Engineer: What is the target, and where does the binder sit?

Analyst: It is Elongin-B, a ubiquitin-like protein. The site runs along an exposed strand edge, taking in a neighbouring helix, nearby loops and the tail. All structures and outcomes here are model predictions, plausible but not checked by measurement.

Engineer: The target sequence is: MDVFLMIRRHKTTIFTDAKESTTVYELKRIVEGILKRPPEDQRLYKDDQLLDDGKTLGDSGFTNQTARPQAPATVGLAFRISDDAFEQLQVDPFSNPPELPDVMKPQDSGSTANEQSVQ

The starting minibinder, our first incumbent, is: GYRIVMRIVRNDDDDDDDDDDDDDDDNLILRILIYDDDNEEDEYELFFPSKKTAKRYLKALEEEDPDNILVKLLKAILSQ

Binder Y44, in strand 3, lies against target K11 and F94. What does Y44→R do?

Analyst: Predicted binding is essentially unchanged, so the incumbent stays. Arginine keeps the F94 contact but not K11, and binder N11 loses its hydrogen bond to target K36. Its long side chain may partly substitute for the ring.

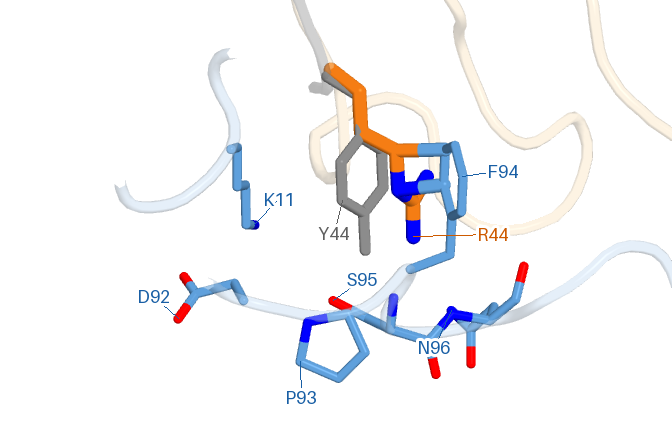
Y44→R near target K11 and F94, with the old side chain gray, the new one orange and target residues blue. The close-ups each come from a single predicted structure, whose polar contacts are dashed; only those that persist from model to model count as bonds in the text.

Engineer: Binder F48, on the same strand, rests on target F15. What about F48→L?

Analyst: That mutant is predicted to bind worse. Leucine still reaches F15, but the binder shifts and loses hydrogen bonds to target K36 and Q70. The larger, flat ring probably seats it better.

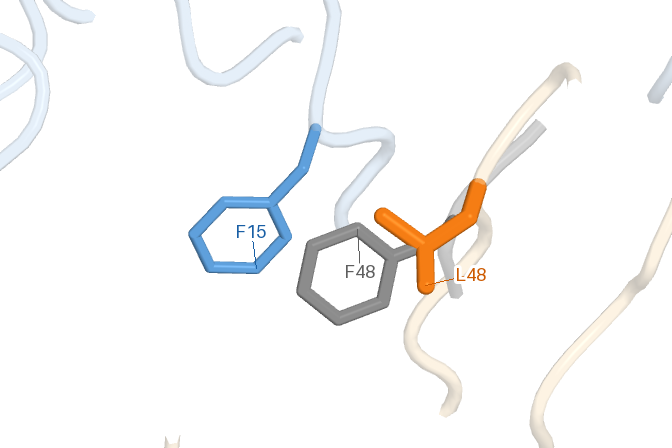
F48→L beside target F15.

Engineer: In binder helix 2, L73 touches target L100 and A76 grazes target M104. How does L73→H/A76→L fare?

Analyst: It comes out about level in the prediction and is not kept. Neither new residue holds a steady target contact, which suggests the original contacts there matter little.

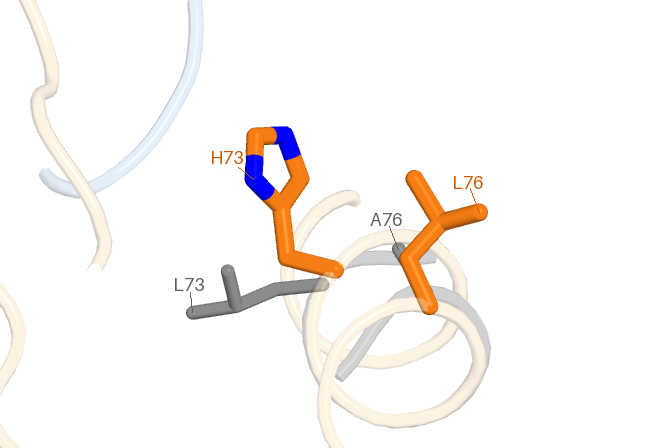
L73→H/A76→L, with no target residue close enough to draw.

Engineer: Binder I8, in strand 1, makes no lasting contact with the target. And I8→F?

Analyst: Predicted binding is stronger, and this becomes the incumbent. Phenylalanine has no steady target contact either, so the interface doesn't explain the gain. Better packing within the binder is one possibility.

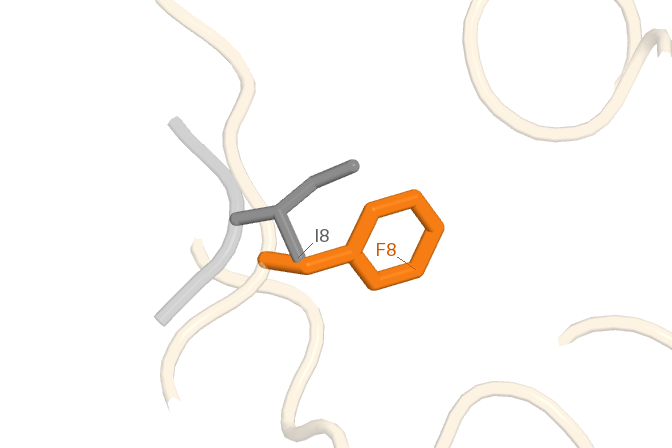
I8→F, with no target residue within drawing range.

Engineer: Binder I69, in helix 2, sits against target L100 and P101. What happens with I69→F?

Analyst: It comes out behind the incumbent in the prediction. The ring keeps L100 but loses P101, and binder R3 loses its salt bridge to target E115. A compact, branched side chain may fit the tail better.

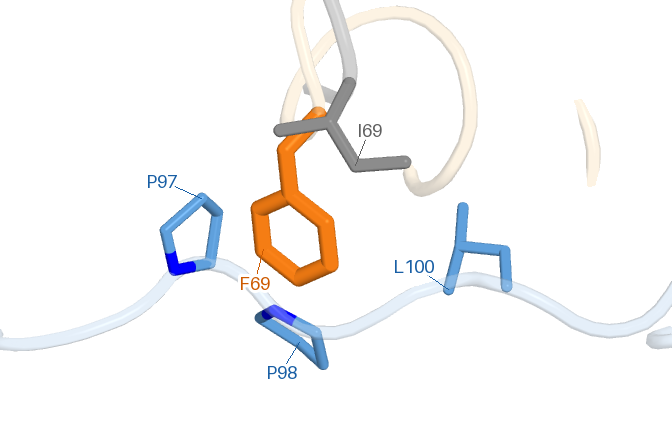
I69→F near target P97, P98 and L100.

Engineer: Binder I4, in strand 1, pairs its backbone with target Q116 and touches target V118, while binder F48 meets target F15. What about I4→M/F48→Y?

Analyst: Predicted binding is far weaker. Tyrosine stays on F15, but methionine only brushes Q116, without the backbone bond or the V118 contact. Losing that hold on the tail may contribute, though the two replacements can't be separated.

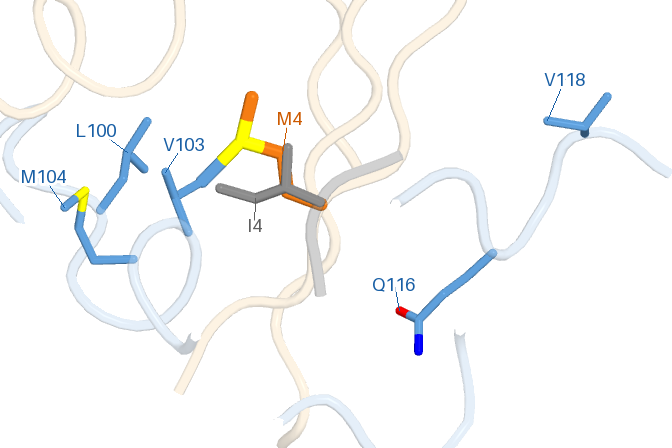
I4→M near target L100, Q116 and V118.

Engineer: Back at binder I69, against target L100 and P101, what does I69→W do?

Analyst: It is predicted to bind worse. Tryptophan touches target P98 and L100, while binder Y44 loses a hydrogen bond to the backbone of target P93. Both aromatic replacements give up P101, so their bulk or shape probably fits poorly.

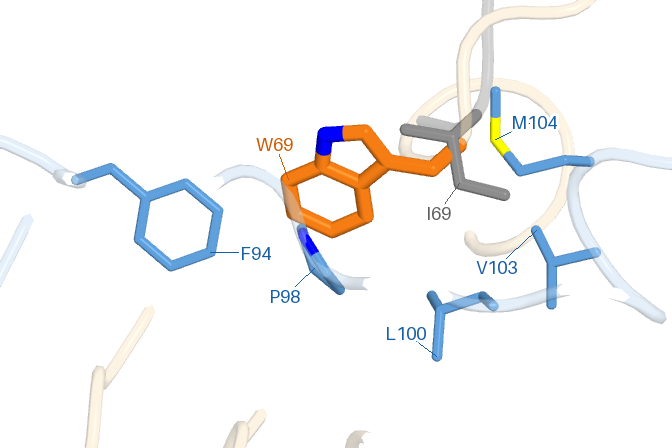
I69→W among target F94, P98, L100 and V103.

Engineer: Binder P49, in the loop after strand 3, nestles against target I14, T16, I30 and I34. How about P49→K?

Analyst: Predicted binding hardly moves, and the incumbent stands. The binder shifts, and lysine gives up target I14 and I34 but forms a salt bridge with target D17. Unlike proline, it has a backbone NH, and its backbone now bonds to target F15. The polar gains may offset the lost packing.

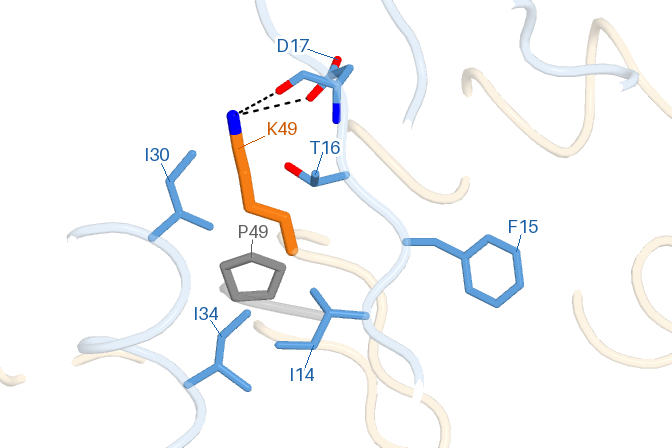
P49→K near target F15, T16, D17 and I30.

Engineer: Neither binder V9, in strand 1, nor binder K72, in helix 2, steadily touches the target. What of V9→E/K72→Y?

Analyst: This mutant comes out ahead in the prediction and becomes the incumbent, retaining I8→F. Neither new residue makes a lasting target contact, and binder Y2 and R3 lose contacts with the target's tail. The interface offers no explanation, and neither replacement can be credited alone.

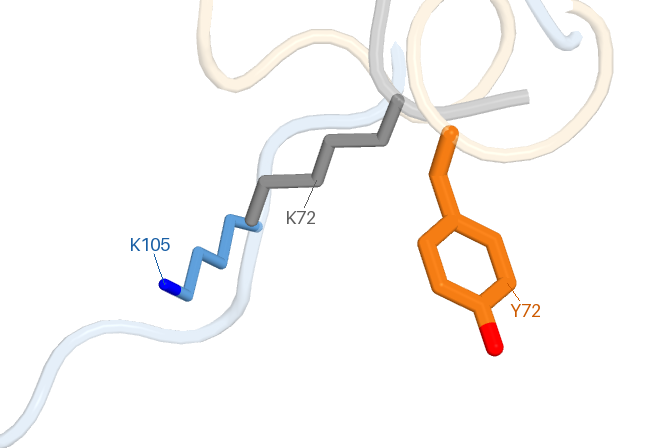
K72→Y near target K105.

Engineer: Binder E43, in strand 3, grazes target K11, and binder N68, in a loop, grazes target Q70. And E43→A/N68→T?

Analyst: Predicted binding is weaker. Alanine still brushes K11, threonine has no steady contact, and the binder moves, taking its P49 off target I14 and I30. Removing a negative charge near K11 or changing the loop's shape could be responsible.

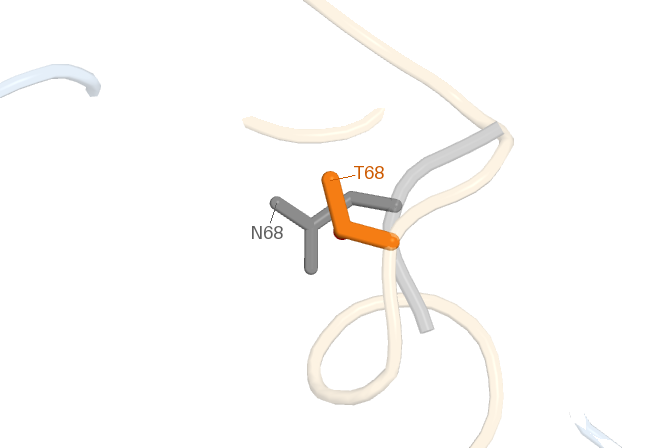
N68→T, with no target residue near enough to show.

Engineer: Binder L70, in helix 2, leans on target F15. What does L70→V give?

Analyst: It falls far behind in the prediction. Valine no longer holds F15, the binder shifts, and binder I34 comes off target F94. Valine is probably too short, and its branching near the backbone also suits helices less well.

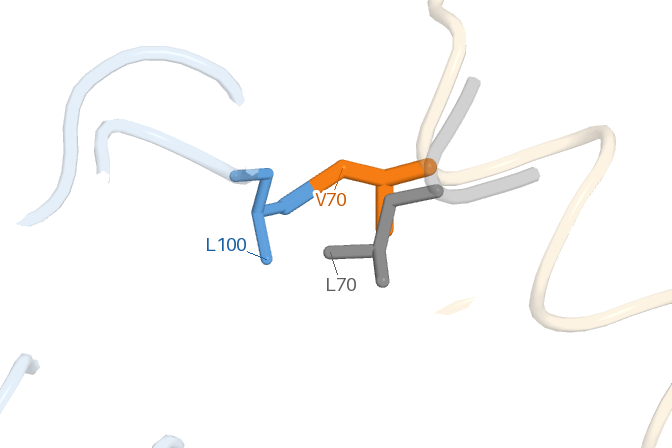
L70→V near target L100.

Engineer: Binder F47, in strand 3, touches target T12, I14, I34 and L35, and its backbone pairs with target T13 and F15. What about F47→L?

Analyst: It is predicted to bind about as well, so the incumbent remains. Leucine loses T12 and L35 but keeps both isoleucines and the backbone bonds. Strand pairing plus a hydrophobic side chain seems sufficient here.

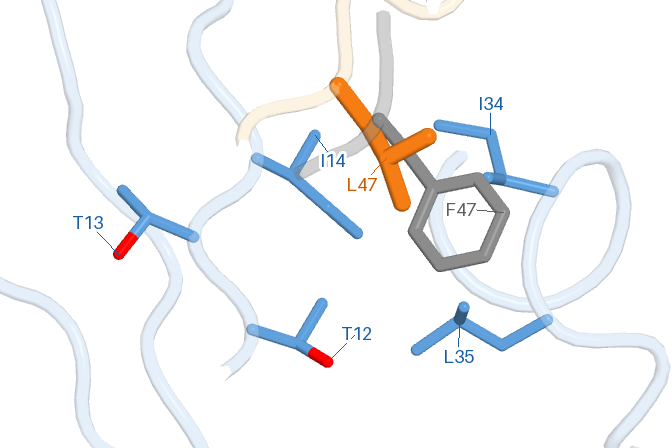
F47→L among target T12, T13, I14, I34 and L35.

Engineer: Binder Y57, in helix 1, contacts target F4, F15, T16 and P69, and hydrogen-bonds to the P69 backbone. Binder P49 covers target I14, T16, I30 and I34. How does P49→K/Y57→M do?

Analyst: It is predicted to bind much worse. Lysine again loses I14 and I34. Methionine touches target F4, F15 and P72 but loses T16 and P69, and binder E64 loses its salt bridge with target R68 as the binder shifts. P49→K alone was neutral on an earlier incumbent, so suspicion falls on Y57→M.

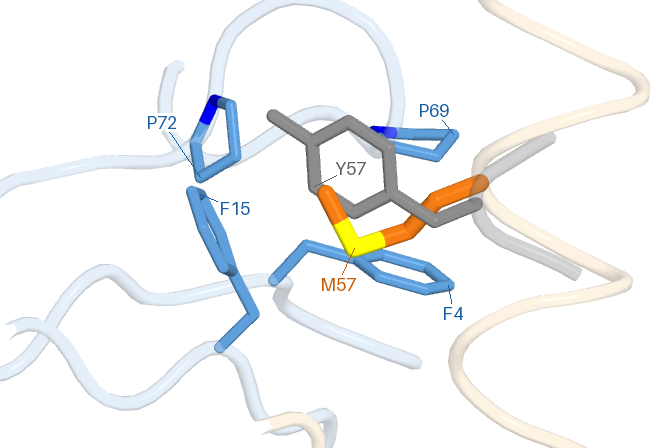
Y57→M near target F4, F15, P69 and P72.

Engineer: Binder Y2, in strand 1, just brushes target F94, and binder I69 now rests on target L100 and V103. What happens with Y2→W/I69→F?

Analyst: Predicted binding is much weaker. The binder moves, with tryptophan on target N96 and phenylalanine on target M104, and binder I34 leaves target F94. This fits the earlier trouble with rings at binder position 69, though the tryptophan may add to it.

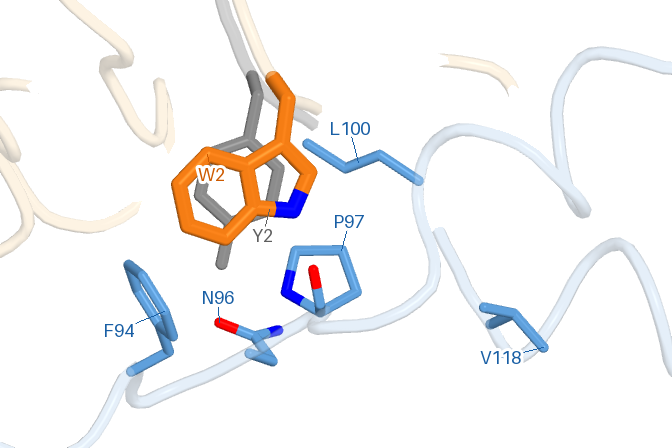
Y2→W near target F94, N96, P97 and L100.

Engineer: With binder Y2 grazing target F94, and binder Y57 on target F4, F15, T16 and P69, what about Y2→E/Y57→M?

Analyst: It comes out well behind in the prediction. Glutamate finds no steady partner, methionine keeps only F4 and F15, and the binder shifts. Both mutants carrying Y57→M lose heavily, suggesting that the ring and its hydroxyl anchor helix 1, although that replacement never appears alone.

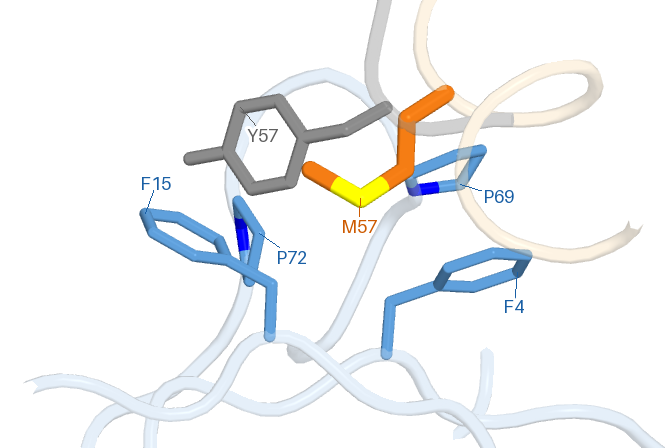
Y57→M beside target F4, F15, P69 and P72.

Engineer: Binder loop residues N39 and D67 have no steady target contacts. And N39→S/D67→S?

Analyst: The mutant is predicted to bind worse. Neither serine gains a lasting contact, yet the binder shifts. Contacts don't account for it, but asparagine and aspartate often stabilize turns, which may matter here.

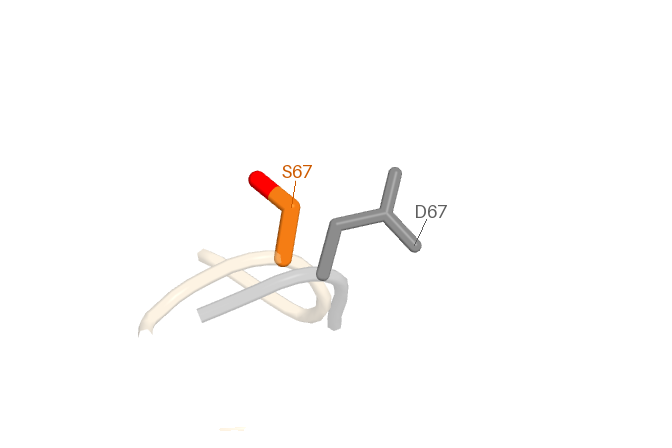
D67→S, with no target residue close enough to appear.

Engineer: Which design is best overall?

Analyst: The one carrying I8→F/V9→E/K72→Y. It is predicted to bind far better than the start, with a confidently modelled interface, although none of the three replacements steadily touches the target. Its sequence is: GYRIVMRFERNDDDDDDDDDDDDDDDNLILRILIYDDDNEEDEYELFFPSKKTAKRYLKALEEEDPDNILVYLLKAILSQ

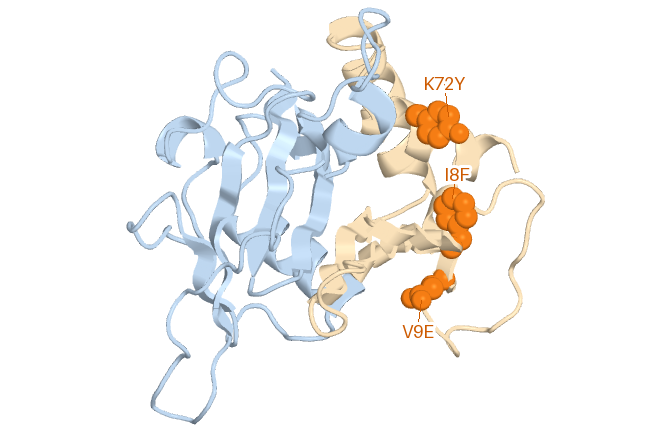
The final complex, with the target pale blue, the binder pale orange and the side chains that differ from the start as orange spheres.

Engineer: So what does this target want from a binder?

Analyst: The predictions favor a strand whose backbone, at binder E45 and F47, pairs with target K11, T13 and F15, with hydrophobic side chains gathered around target F15. On the binder, that means phenylalanine at 48, leucine at 70 and probably tyrosine at 57, which also bonds to the backbone of target P69. A compact isoleucine at binder 69 suits target L100. Salt bridges to target K11, D17 and R68 line the rim, though their worth isn't tested directly.

The binder tolerates arginine at 44, leucine at 47 and lysine at 49, without predicted gain. The predictions argue against smaller side chains around target F15, aromatic rings at binder 69, and assuming that residues without target contacts can be changed freely.